The target is a bacterial DHHA1 domain-containing protein.

Target sequence: MILTNLLNEDNIQPGNRFLVFALNPKQNIEVRVQWGKGKQNVVFAVGHSIVNRTCRTNVGSLMLEYGGGGHTKVGTCQIPATDWQRVQGELIDRLRQAG

Starting binder: QVEIEIAPQGPSSKQLLRAFQRLWDFLQELLQQAKNGGSKEQKKENLEDVEEIEEAIEEAAKEVAARGDDPQELKKALAALKDMLKEVKKELKQ

The two are predicted to dock like this:
Amino acid sequence: MILTNLLNEDNIQPGNRFLVFALNPKQNIEVRVQWGKGKQNVVFAVGHSIVNRTCRTNVGSLMLEYGGGGHTKVGTCQIPATDWQRVQGELIDRLRQAG
Amino acid sequence: QVEIEIAPQGPSSKQLLRAFQRLWDFLQELLQQAKNGGSKEQKKENLEDVEEIEEAIEEAAKEVAARGDDPQELKKALAALKDMLKEVKKELKQ
Repeated sequence: MILTNLLNEDNIQPGNRFLVFALNPKQNIEVRVQWGKGKQNVVFAVGHSIVNRTCRTNVGSLMLEYGGGGHTKVGTCQIPATDWQRVQGELIDRLRQAG
Repeated sequence: QVEIEIAPQGPSSKQLLRAFQRLWDFLQELLQQAKNGGSKEQKKENLEDVEEIEEAIEEAAKEVAARGDDPQELKKALAALKDMLKEVKKELKQ
């Protein structure tokens, strides 16, 4: 999996997630972590690769467990700033097993 | 396998061309699947993926134009992708 954490000194990447997958064809899912509006929440954006369609995780169902949503291959959730590290660790563990 | 990607510098023109070729190959596969049938649910899911790819291609086009580094091969690959997107979307909406 790809973890793209943009919370500290990171820039918002203008390139987009599909180019990330096209350049990293062995990886089948990405977790992108970035500040929400006003840095009140952390947004997790999870999505399957376009070019490596081997991931079996239903992302919409996974995001619902965290109060978010989406569809089978892409979704988001918003996590309070105090909880983001725990949620990131949980997502990594769940998605590593899915692979 | 976890790979951490830190704020990349942006792709080179060669990397963009390879990414566009892979996106074209993926769209061709979706087109073939749509022509061979498939459920309305599968076509709806594939249409959502295609619309996300369309947004990604538009973002990449803006980035290339902003660089002023706009090689002819990239323009041709982008045009080919836009044509393929039209055909795939047409087939998925049937």

Everything said here about structures and binding comes from computational prediction, not measurement.

The first candidate carries E3V, in the binder's strand, where E3 only grazes target M1 and L3. It is predicted to bind better and becomes the parent sequence. V3 rests against target M1 and R96, and the binder shifts, gaining backbone hydrogen bonds at its N-terminus while giving up some helix contacts. Valine probably suits this spot because it is hydrophobic and favors strands.

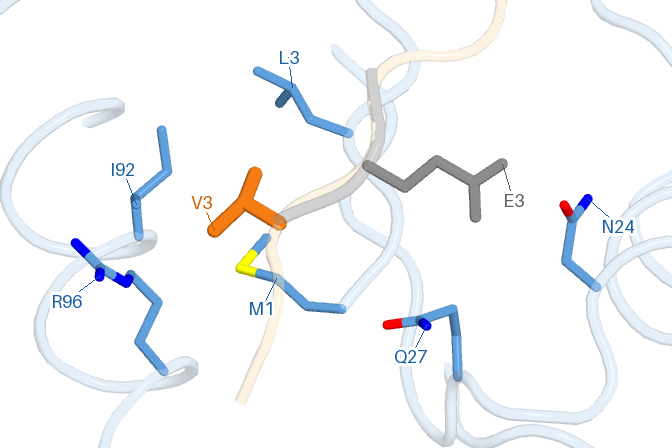
E3V near target M1, L3 and R96, with the old side chain in gray, the new one in orange and target residues in blue. Each close-up shows one of several predicted models, with close polar atoms joined by dashes; the text follows the consensus of the predictions, so the two can differ.

L23F enlarges a leucine in binder helix 1 that lies against target F18 and A22. This is predicted to impair binding, so the leucine stays. No reliable pose emerges, which may mean that the ring is hard to accommodate.

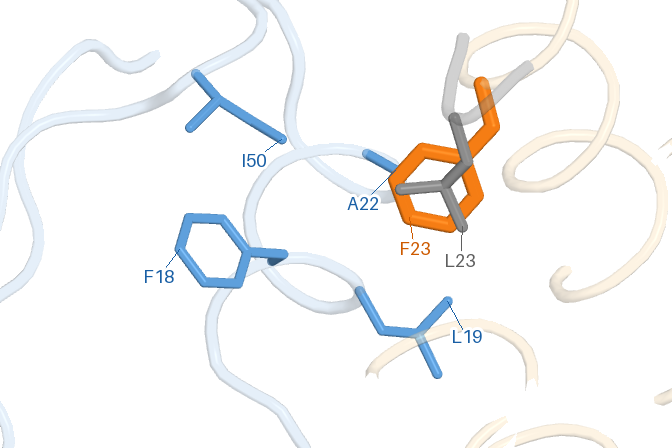
L23F beside target F18, L19 and A22.

Next come Q1E, V3Y, E5V and I53L together. Binder Q1 hydrogen-bonds to target M1, N28, L95 and R96, while V3 touches target M1 and R96, E5 target L3, and I53 target F18. The set is computed to be unfavorable and is dropped. Y3 and V5 pair with the target's strand backbone and L53 still meets target F18, but the binder shifts, E1 bonds only to target M1, and binder I4 loses its backbone bond. The losses may outweigh the new pairing, though no single replacement can be blamed.

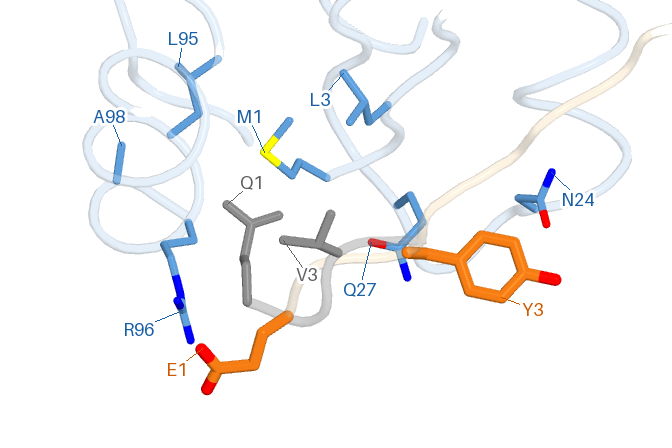
Q1E and V3Y with target M1, L3, Q27 and R96.

A19K and I53D replace a binder alanine touching target A22 and L23 and an isoleucine touching target F18. This candidate is predicted to bind far worse and is discarded. It cannot be placed on the target with confidence, plausibly because both replacements bring a charge onto nonpolar surface.

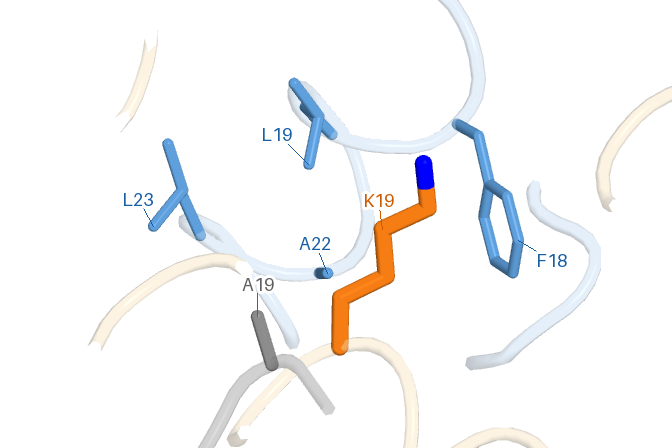
A19K facing target A22 and L23.

I53V and A56V both lie in binder helix 2, where I53 contacts target F18 and A56 contacts target N16. The pair is expected to hurt badly, and the parent sequence stands. Again there is no dependable pose. Valine shortens one side chain and adds a branch with poor helix propensity at the other, and either could matter.

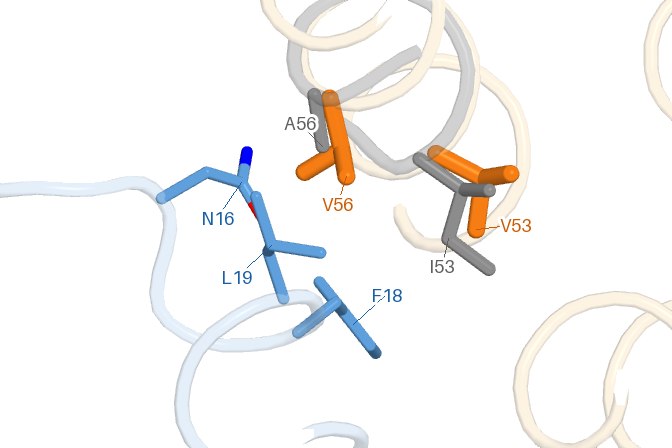
I53V and A56V laid onto the parent's pose, near target N16, F18 and L19.

Q1R alone changes the binder's terminal glutamine, which bonds to target M1, N28, L95 and R96. It is predicted to diminish binding and is not kept. R1 merely leans on target R96. Since the E1 candidate also loses most of these bonds, neutral glutamine seems the better fit in this pose.

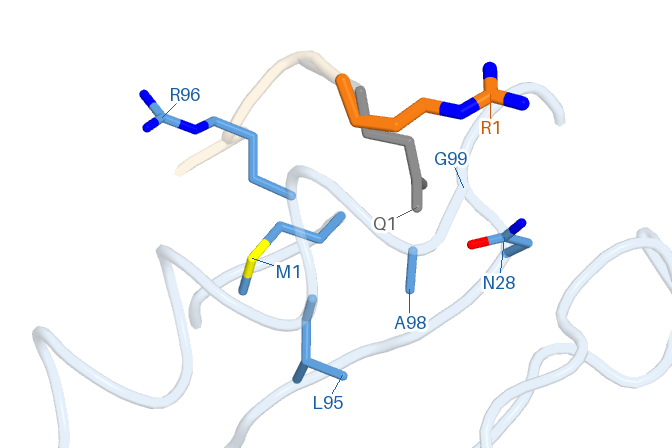
Q1R among target M1, N28, L95 and R96.

Another candidate combines E5G, G10H, P11M and A56D. In the binder's loop, E5 touches target L3, G10 has no lasting partner and P11 touches target L23, while A56 in helix 2 meets target N16. The combination is predicted to improve binding, and all four enter the parent sequence.

In a shifted pose, G5 pairs with the backbone of target L3, H10 hydrogen-bonds to target E9, and M11 spreads over target L19, V20 and L23. D56 bonds to the backbone of target N16, R17 and F18, at the start of a helix, where free amide groups typically welcome a carboxylate. Both this cap and the methionine's hydrophobic reach look useful, but their shares cannot be separated.

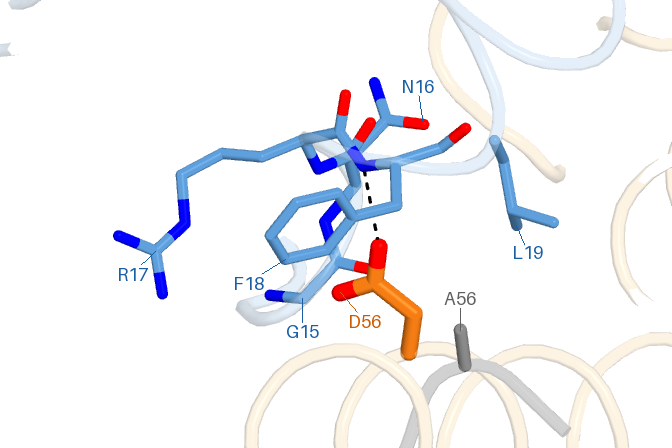
A56D beside target G15, N16, R17 and F18.

G5W puts tryptophan in place of the binder glycine now paired with target L3. The replacement is computed to be strongly unfavorable, so G5 remains. No convincing pose is found. Glutamate and valine both allow a pose in earlier candidates, so the trouble may be tryptophan's sheer size, or less room since the shift.

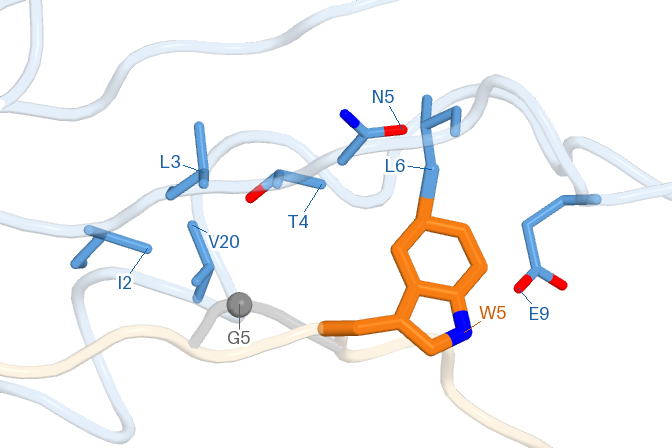
G5W near target L3, T4, L6 and V20.

A7P and E59N alter a binder loop alanine with no persistent contact and a helix 2 glutamate resting on target P14. Together they are expected to help, and both are carried forward. P7 reaches target L6, and N59 hydrogen-bonds to the backbone of target P14. Either contact could be responsible, and proline may also stiffen the loop.

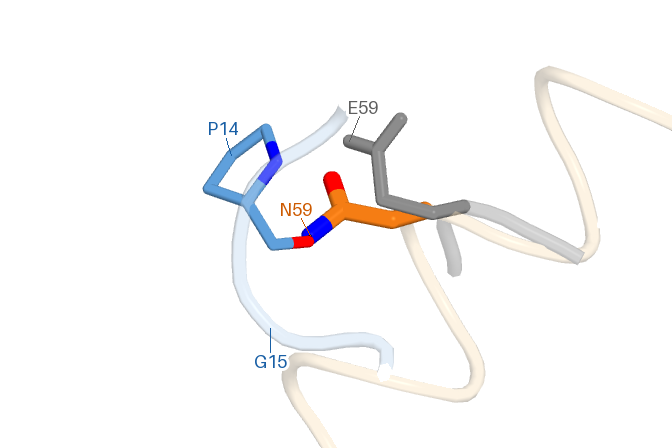
E59N next to target P14 and G15.

P8L comes with I53L. Binder P8 lies against target N16 and L19, and I53 against target F18 and I50. This candidate is predicted to bind far better and takes over as the parent sequence. L8 contacts target Q13 and N16, and L53 keeps the isoleucine's partners. Binder Q9 also gains contact with target Q13, and N46 a hydrogen bond to target R53. Removing the proline may let the loop settle more closely, while leucine suits a helix, but neither replacement is tested alone.

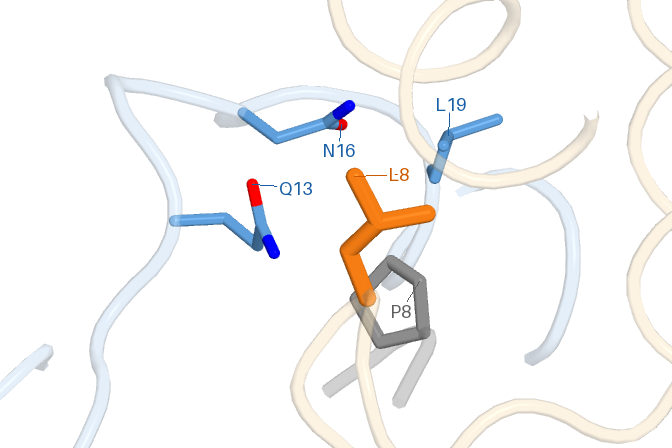
P8L with target Q13, N16 and L19.

A60Q lengthens a binder helix 2 alanine that just brushes target N16 and L19. It is predicted to impair binding and is left out. Q60 does reach target L19, but binder L53 loses target I50, N59 loses a bond to target G15, and the packing of D56 changes. The longer side chain seems to unsettle its neighbors.

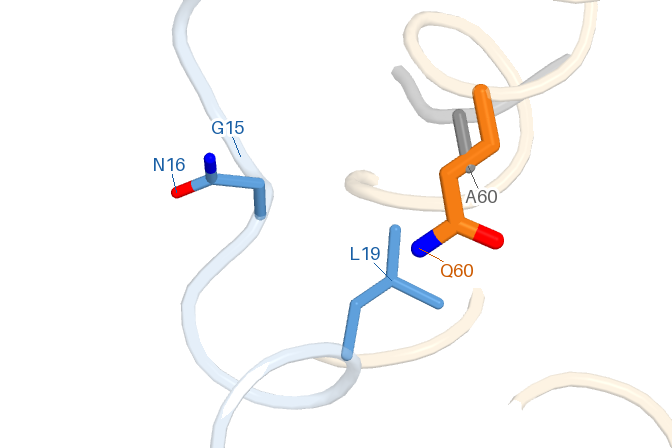
A60Q near target G15, N16 and L19.

L23F returns, now with L30W. Binder L23 touches target A22, and L30 is only just within reach of target R53. The pair is predicted to diminish binding sharply, and both leucines stay. F23 contacts target F18, I50 and V51, and W30 lies on target R53, but the salt bridge from binder E52 to target R17 disappears. The added contacts do not explain the result, though the earlier L23F candidate suggests that phenylalanine is part of the problem.

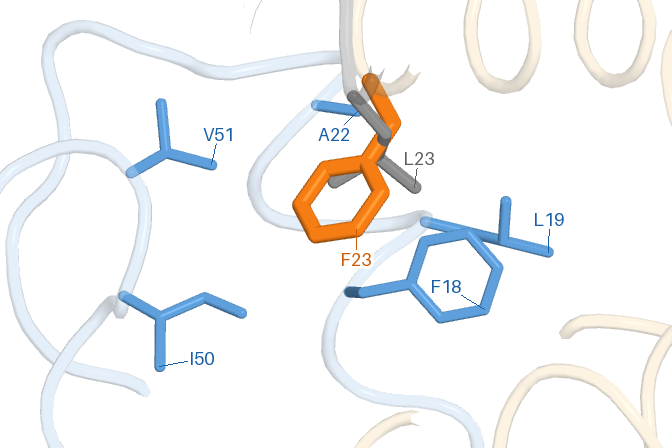
L23F among target F18, A22, I50 and V51.

Q32R is paired with A60Q. Binder Q32 has no regular target partner, and A60 lightly touches target N16 and L19. The candidate is predicted to bind worse and is set aside. R32 finds no partner either, and the contact changes repeat those of A60Q alone, which points to Q60 as the likely cause.

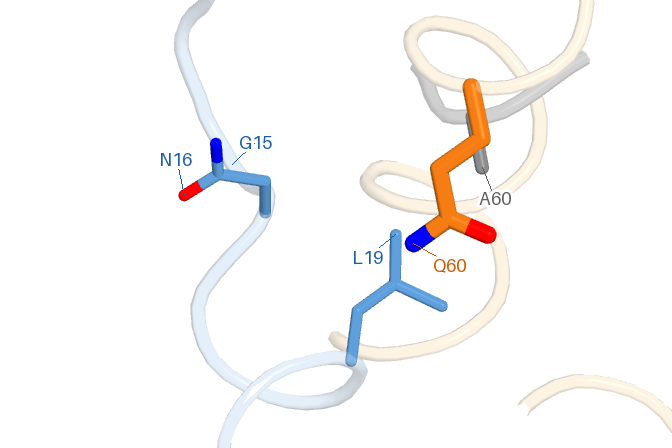
A60Q in this pair, with target G15, N16 and L19.

L16R, L30I, D49N and D56S arrive together. Binder L16 has no stable target contact, and L30 grazes target R53. D49 touches target I50 and forms salt bridges with target R53 and K73, while D56 bonds to the backbone of target R17 and F18. The set is computed to be highly unfavorable, and none of it is kept. Contacts at binder positions 16 and 30 are unchanged, but N49 retains only target I50, and S56 simply touches target F18. Losing the two carboxylates is the likeliest explanation, although neither is isolated.

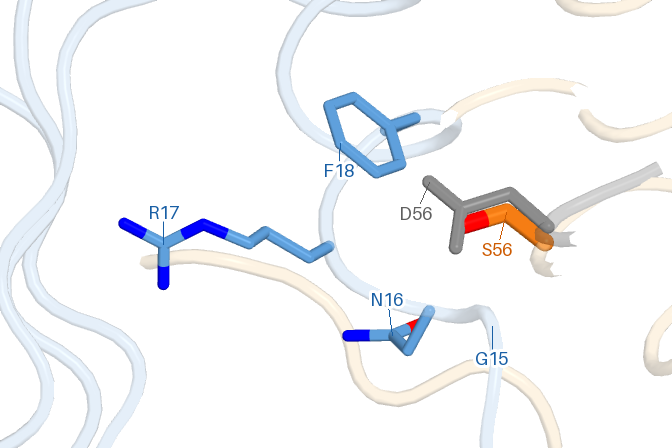
D56S beside target N16, R17 and F18.

Q15Y and E52Y replace a binder glutamine on target L23 and a glutamate that touches target F18 and forms a salt bridge with target R17. They are expected to hurt considerably, leaving the parent sequence as it is. The tyrosines keep the contacts with target L23 and F18, but the salt bridge is gone and binder R22 leaves target P25. The missing charge pair probably contributes.

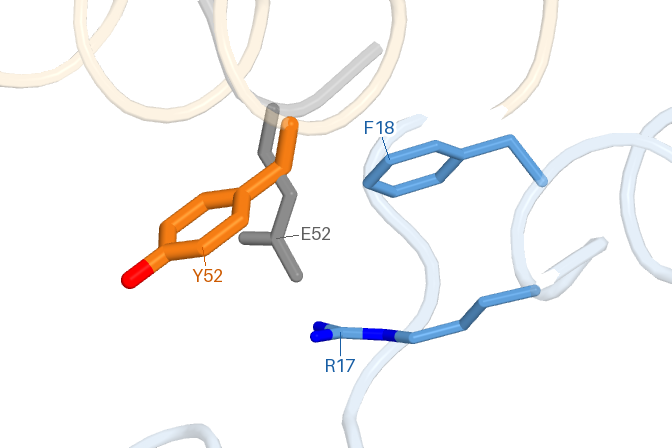
E52Y next to target R17 and F18.

R22W and N59F change two binder residues that bond to the target's backbone, at A22 and G15 respectively. R22 also lies against target A22 and P25. This candidate is predicted to bind worse and is not adopted. W22 covers target A22, P25 and V51, and F59 meets target P14, but both hydrogen bonds vanish, as does the binder's E52 salt bridge. Aromatic packing apparently does not repay those losses.

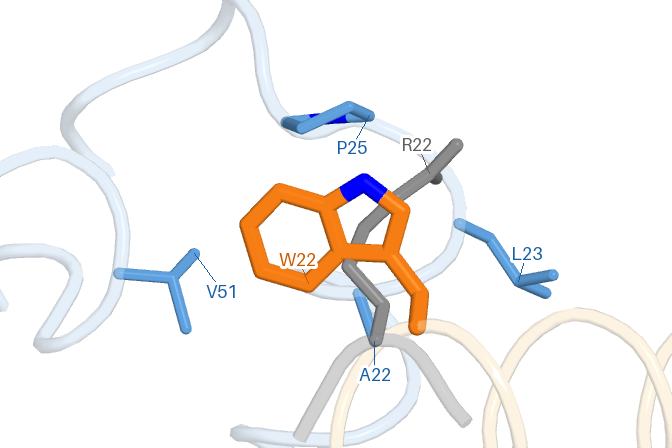
R22W near target A22, P25 and V51.

The best design overall is the candidate that introduces P8L and I53L. It also carries E3V, E5G, A7P, G10H, P11M, A56D and E59N, and is predicted to bind far better than the start, with a confidently modelled interface.

Final binder: QVVIGIPLQHMSSKQLLRAFQRLWDFLQELLQQAKNGGSKEQKKENLEDVEELEEDIENAAKEVAARGDDPQELKKALAALKDMLKEVKKELKQ

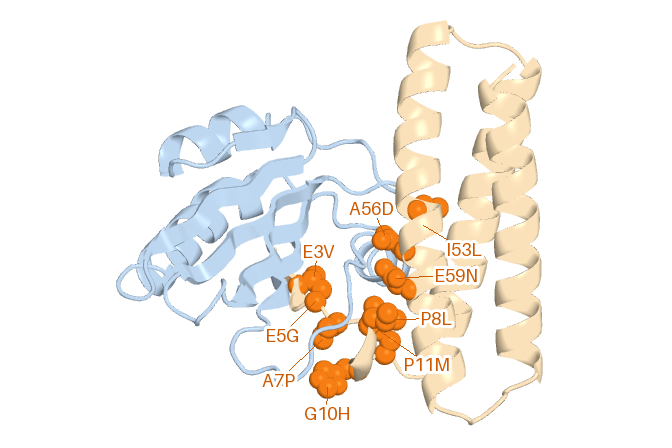
The final complex, with the target in pale blue, the binder in pale orange and side chains that differ from the start as orange spheres.

The predictions favor a binder whose N-terminus pairs with the backbone of target M1 and L3, with valine at binder position 3 and glycine at 5. In the following loop they favor P7 and L8 against target L6, Q13 and N16, H10 bonding to target E9, and a flexible hydrophobic M11 over target L19, V20 and L23. On the helices, binder L23, F26 and L53 cover target A22, F18, I50 and V51. Around that patch the preference is polar: acidic D49 and E52 for target R53, K73 and R17, D56 to cap the target helix, and R22 and N59 to bond to the target backbone. Most of these preferences come from grouped replacements, so their individual weights are uncertain.

The same predictions argue against bulkier residues at binder positions 5, 23 and 60, against charging 19 and 53 together, against valines at both 53 and 56, and against trading salt bridges or hydrogen bonds for more aromatic surface.